The target is a DinB family protein from Leptospira, and the sequence used here may be just one domain of it: MRVKSSNLVESLSAVLLQLADVIAKVSTDQYSLALPVLCGSSIGKHVRHSLEFVEALLKGRETEIVSYDRRERNLLYEKSPIAASERLVELTSILCARTWSGPMRLSYTADPYSGEEGRTESFWERELLYVQEHTIHHDAMIRIALEHLGTKDVPKSFGFAFSTIQFERSTPILSDWDPVI

The site is a mostly helical surface that mixes nonpolar and charged side chains. The starting design is a minibinder of 71 residues: SQKAALAFYRWLRSGEMSEATFQAKLEESVSAAIREAQEEDPGVDVDEVDEAARRFFPLMFRFFMGGRLFQ

Folding the sequences together gives this model.
Amino acid sequence: MRVKSSNLVESLSAVLLQLADVIAKVSTDQYSLALPVLCGSSIGKHVRHSLEFVEALLKGRETEIVSYDRRERNLLYEKSPIAASERLVELTSILCARTWSGPMRLSYTADPYSGEEGRTESFWERELLYVQEHTIHHDAMIRIALEHLGTKDVPKSFGFAFSTIQFERSTPILSDWDPVI
Amino acid sequence: SQKAALAFYRWLRSGEMSEATFQAKLEESVSAAIREAQEEDPGVDVDEVDEAARRFFPLMFRFFMGGRLFQ
Repeated sequence: MRVKSSNLVESLSAVLLQLADVIAKVSTDQYSLALPVLCGSSIGKHVRHSLEFVEALLKGRETEIVSYDRRERNLLYEKSPIAASERLVELTSILCARTWSGPMRLSYTADPYSGEEGRTESFWERELLYVQEHTIHHDAMIRIALEHLGTKDVPKSFGFAFSTIQFERSTPILSDWDPVI
Repeated sequence: SQKAALAFYRWLRSGEMSEATFQAKLEESVSAAIREAQEEDPGVDVDEVDEAARRFFPLMFRFFMGGRLFQ
């Protein structure tokens, strides 16, 4: 019985650590620059959003209720690439120190006008996958920004879903994808 | 184990890391993670902390040495 949530934790951790490494190399000016290619958003705003979902997941571990709609916003992570990269590492270490198996609940805004909240059933494994895909979604936007800015050495896998990487690695002409040791 | 994780991350970024120094740094970092976990919770399962740390730190090192994200 080796698989379960530990493989999912390692998978999400790899995505978060890759993001941390990528943004640590971005200058503070480029990190917070509003870009037309991002519809006026910045690399820093995308990173903050990814951090907020990971924070929400971790906070919900204590109560077994997760709310992605009730996220604490910290503008430091939108403005400082080094602070954000270190926070990603911190959150990943917390993630790796917990067990992520079994049922849990999501709390959400059921009616935006009344503020009524609802709850639905999920599993920790499913939410790990969701947060991973959410992070990769923002990584894809960050990749577009970095390529627009002429940034070199962005990992080829950055911003791609695992299934996309798997398919592309089976195609001989794409042999330069990031190696795994 | 947040402090141990950050220290290892900063070591990776320092430019001092190599395959030659990795094993010694790994053992140092695992030991630091265990001490930090025991300080936070004296009843912690040391074997579980050791196992988690030995998955986590090599993942970080592999990433920084240009290793594949997964395989």

At the outset, the binder's first helix lies against target residues S85, E86, V89, E90 and I94. Its third helix covers the target's L17, Q18 and D21, along with T92, S93 and C96. All the structures and outcomes described here are computed, with designs compared by an interface score and not by experiment. Every substitution is in the binder, and each mutant is made from the best design so far.

What does L6V do in the first helix?

By the score, this mutant is far superior to the starting design. Leucine touches the target's E86, V89 and E90, whereas the shorter valine keeps only the two glutamates. Elsewhere, binder F64 gains contact with target L17, so the smaller side chain may let the binder settle more comfortably. L6V is carried forward.

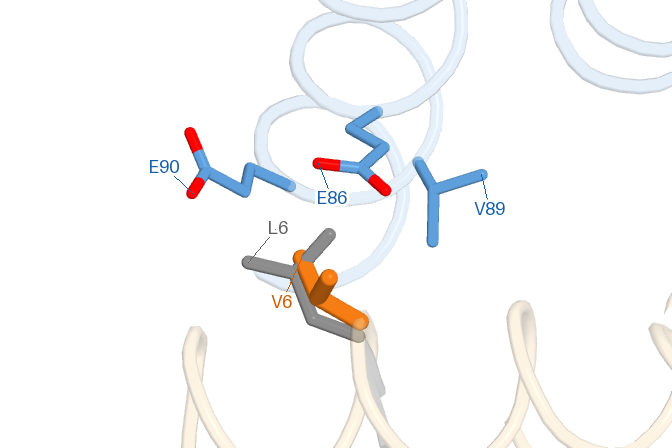
L6V is shown with the old side chain in gray, the new one in orange, and target residues E86, V89 and E90 in blue. Dashes in these pictures mark polar contacts in a single prediction; the discussion ignores those that don't recur across predictions.

How does V6N+F70L compare?

It is inferior to the best design so far. Asparagine stays against target E86 and E90 and adds a hydrogen bond to E90, while leucine reaches target P179 from a position where phenylalanine has no stable partner in this design. Taking a polar amide out of water may cost more than the new bond repays, but neither substitution is tested alone.

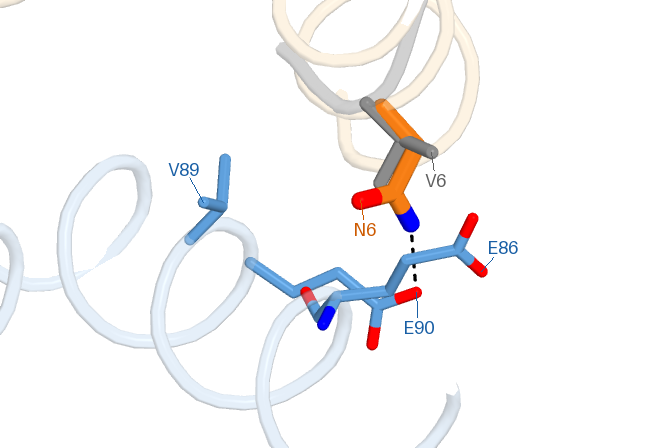
V6N is shown beside target residues E86, V89 and E90.

What happens when Q2G removes a side chain near the binder's N terminus?

The score is essentially unchanged. Glutamine rests against target E90 and I94, while glycine only grazes E90 and S93, and binder F64 loses its contact with target L17. These contacts appear to contribute little on balance. With nothing gained, the binder keeps Q2.

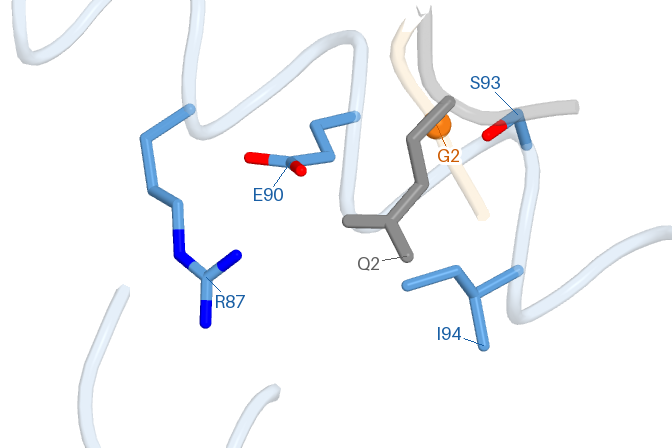
Q2G is shown with target residues R87, E90, S93 and I94.

What about Q2M+R13L, which makes two positions in the first helix nonpolar?

The score rates this pair inferior. Methionine meets the same target residues as glutamine, E90 and I94, and leucine gives up arginine's faint contact with target A24 and I82. The added hydrophobic surface thus finds no new partner, though such small differences do not clearly explain the result.

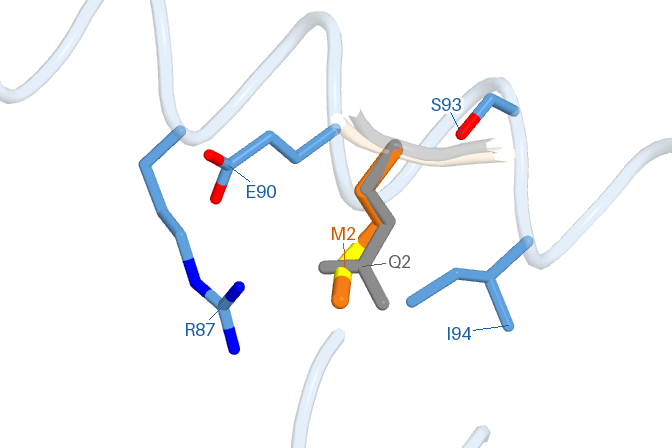
Q2M appears among target residues R87, E90, S93 and I94.

How does the design respond to V6I+R55S?

The mutant comes out inferior by the score. Isoleucine, one carbon larger than valine, restores the contact with target V89 that the original leucine makes. In the third helix, serine loses arginine's hydrogen bond to the backbone of target C96. Extra bulk at position 6, the missing bond or both could be responsible.

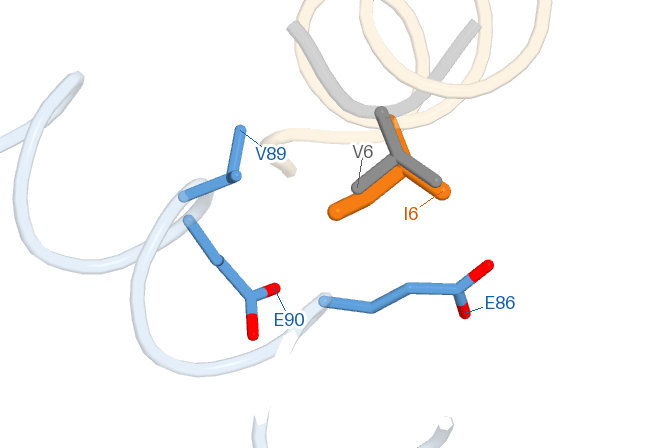
V6I is drawn against target residues E86, V89 and E90.

What comes of Y9W+L59F, which enlarges a side chain on each contacting helix?

This mutant is superior by the score. Tyrosine hydrogen bonds to target S85 and lies against S85, E86 and V89, while tryptophan keeps V89 and reaches across to L17, A20 and D21. At binder position 59, leucine only brushes target S13 and C96, but phenylalanine lies along E10, S13, A14 and L17.

Binder R13 also gains a salt bridge to target D21, although binder M60 and F64 both leave target L17, and M60 leaves target V89. The broad rings plausibly suit a helix face where small alanine and serine side chains leave room. This comparison cannot divide the credit, and both substitutions are carried forward.

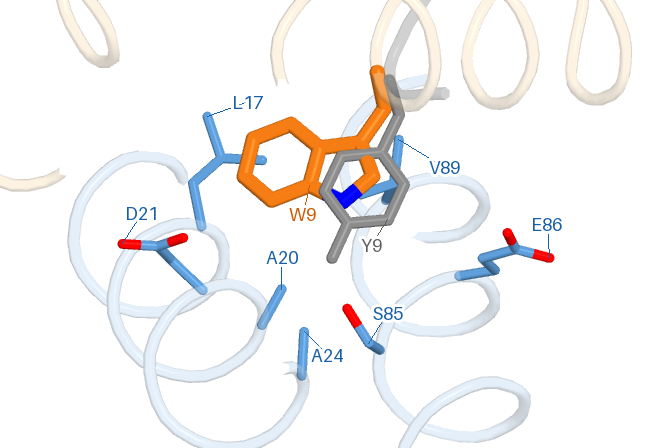
Y9W is shown with target residues L17, A20, D21, A24, S85, E86 and V89.

What if W9I puts an aliphatic side chain in place of that tryptophan?

The result is far inferior by the score. Isoleucine holds on to target V89 but loses L17, A20 and D21. Binder Q2 also loses a hydrogen bond to target R87, and new contacts from binder R13 to target S85 and from binder M60 to target L17 do not compensate. Position 9 seems to need reach as well as hydrophobicity.

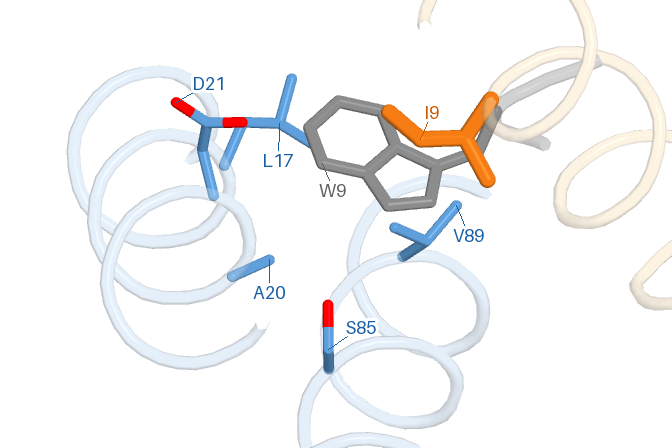
W9I is shown with target residues L17, A20, D21, S85 and V89.

Where does S1A+L69F stand?

It scores about level with the best design so far. Alanine, like serine, only skims target S93. Phenylalanine exchanges leucine's glancing contacts with target D21 and K25 for firmer ones with A14 and Q18. The contacts do not explain why this closer packing brings no benefit, and neither substitution is kept.

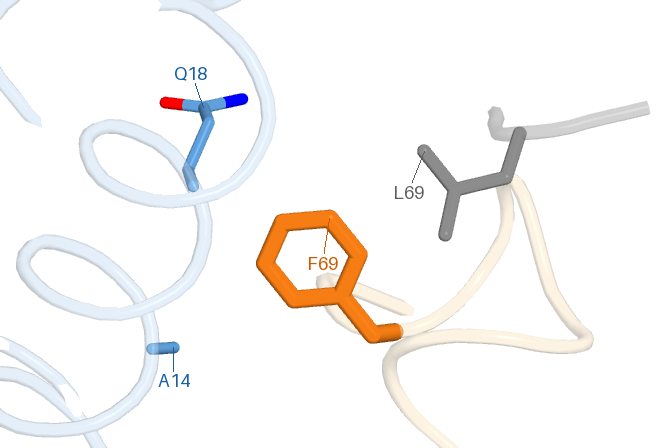
L69F is shown near target residues A14 and Q18, with the old binder laid onto the new pose.

What is the effect of F63W in the third helix?

Tryptophan proves superior by the score. Phenylalanine covers target L17 and Q18, and the larger indole ring keeps both while adding A14 and D21. Binder M60 also regains target L17. The gain probably comes from covering successive turns of the target helix around that leucine. F63W joins the best design so far.

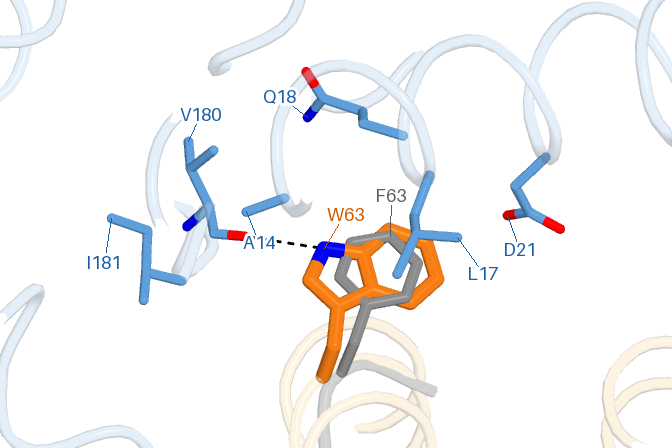
F63W is drawn with target residues A14, L17, Q18, D21, V180 and I181.

How does F70M fare near the binder's C terminus?

It makes no appreciable difference to the score. Phenylalanine now rests on P179 in a target loop, and methionine does the same. A flexible nonpolar chain apparently serves this contact as well as a ring does. The binder retains F70.

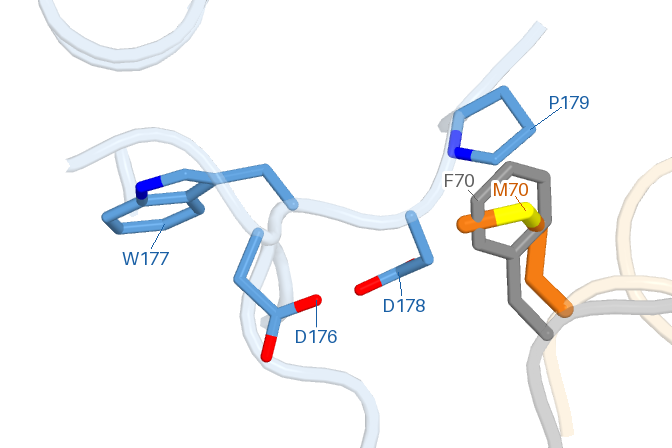
F70M appears beside target residues D176, W177, D178 and P179.

What follows from F56P+F70I?

By the score, the mutant is far inferior. Binder F56 sits on target T92, S93 and C96, whereas proline makes only slight contact with L17, T92 and C96. Isoleucine at position 70 loses target P179. The whole pose shifts, with binder R55 gaining target E10 and C96, binder F59 leaving target E10 and S13, and binder Q2 losing its bond to target R87. Proline lacks the backbone hydrogen that a helix uses for bonding, so it may distort the third helix, although F70I could share the blame.

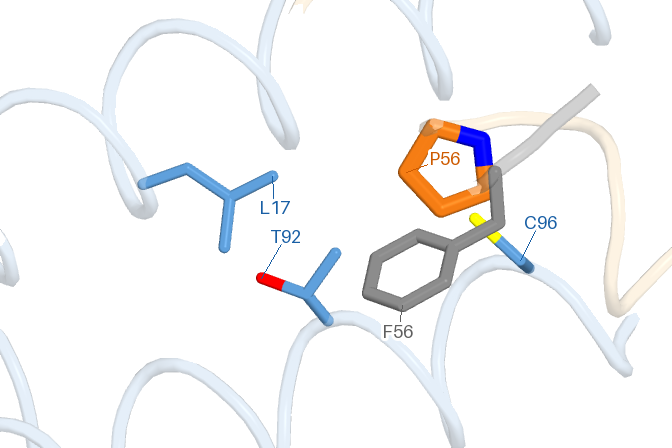
F56P is shown with target residues L17, T92 and C96, with the old binder laid onto the new pose.

And what does F56S do on its own?

This mutant is inferior to the best design so far. Serine keeps target C96 but loses T92 and S93. Binder A52 picks up target A97 and binder R55 bonds to the backbone of target C96, while the bond from binder Q2 to target R87 disappears. This single substitution suggests that the ring supplies packing that a small polar group cannot replace.

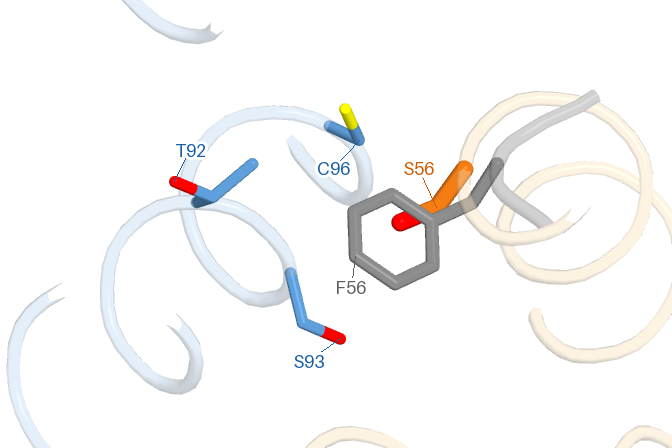
F56S is drawn against target residues T92, S93 and C96.

How does R10N+W63M turn out?

It ranks as inferior by the score. Asparagine gives up arginine's salt bridge to target E86 and hardly reaches that residue. Methionine keeps target A14 and L17 but leaves Q18 and D21. Binder V6 gains target V89, while binder W9 loses target A20 and binder F59 loses target A14. The lost charge pair and the reduced coverage are both plausible causes, and they cannot be separated here.

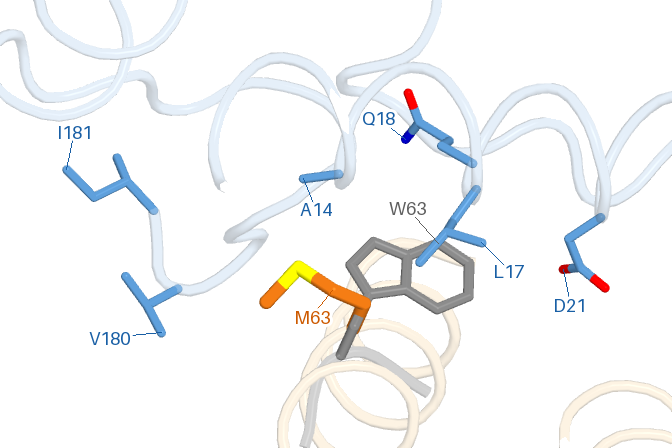
W63M is shown with target residues A14, L17, Q18, D21, V180 and I181.

What happens when F59E brings a charge to the third helix?

The score marks it as far inferior. The ring's packing along target E10, S13, A14 and L17 is gone, and the new carboxylate sits close to the negative charge of E10. The design probably pays twice, through lost nonpolar contact and through repulsion.

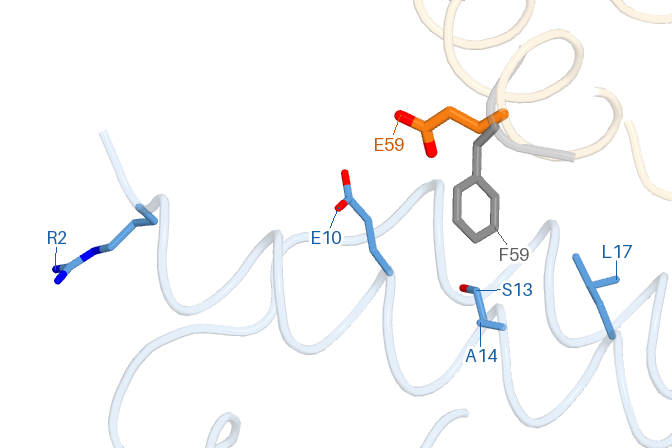
F59E appears with target residues R2, E10, S13, A14 and L17.

What about E16L+F59L, which returns position 59 to its starting residue?

This pair is also far inferior by the score. Leucine at 59 touches only target E10, giving up S13, A14 and L17, though binder R55 gains a hydrogen bond to the backbone of target C96. Binder position 16 lies in a loop and has no lasting contact with the target in either form. Losing the ring is therefore the likelier cause, but an effect of E16L on the binder itself is not excluded.

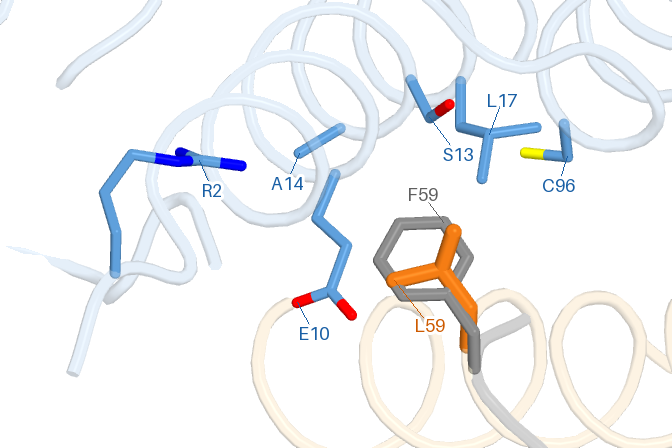
F59L is shown with target residues R2, E10, S13, A14, L17 and C96.

How does F59V+F70K perform?

It is inferior by a wide margin. Valine scarcely reaches target E10 and loses the rest of phenylalanine's contacts, while lysine at position 70 still lies against target P179, presumably through its hydrocarbon stem. The two effects are not isolated, but the result fits the other mutants that remove the ring at position 59.

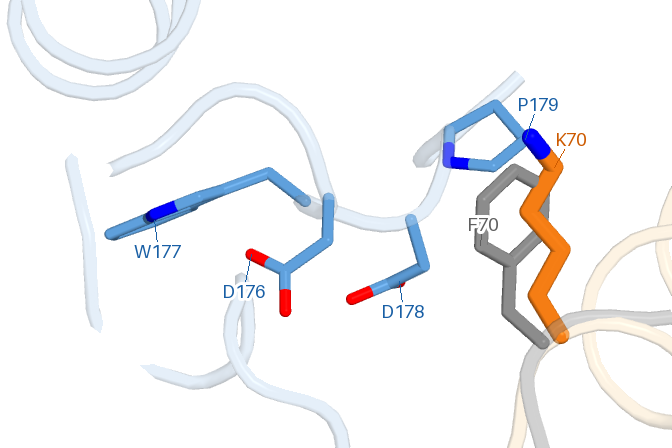
F70K is drawn beside target residues D176, W177, D178 and P179.

The best design overall carries L6V+Y9W+L59F+F63W. It is far superior to the starting design by the score, and its interface is predicted with confidence. Its sequence is: SQKAAVAFWRWLRSGEMSEATFQAKLEESVSAAIREAQEEDPGVDVDEVDEAARRFFPFMFRWFMGGRLFQ

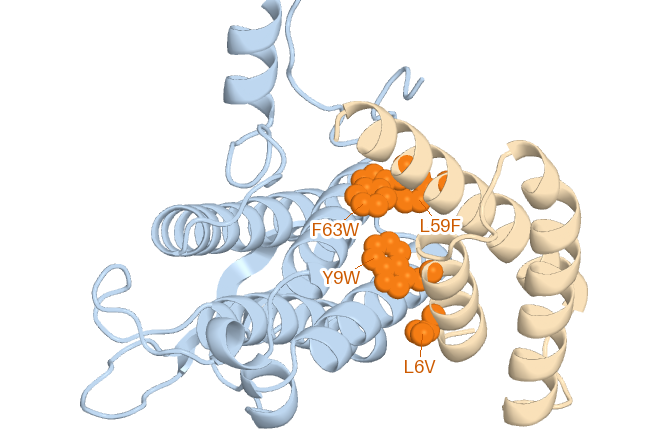
The final complex is shown with the target in pale blue, the binder in pale orange, and the side chains that differ from the start as orange spheres.

What, then, does this target want from a binder?

The predictions favor large aromatic side chains gathered around target L17. Binder W9 spans from there to target V89, binder F59 covers the stretch toward target E10, and binder W63 extends from target A14 to D21, with binder M60 also touching L17. A further ring, binder F56, covers target T92, S93 and C96. At binder position 6, compact valine is preferred to leucine. The favored design also pairs binder R10 and R13 with target E86 and D21, though neither arginine is tested alone.

Binder positions 1, 2, 69 and 70 look more tolerant, since each accepts at least one substitution with little change. For predicted binding, the things to avoid are smaller side chains in place of the rings at positions 9, 56, 59 and 63, a negative charge next to target E10, and probably proline within the third helix.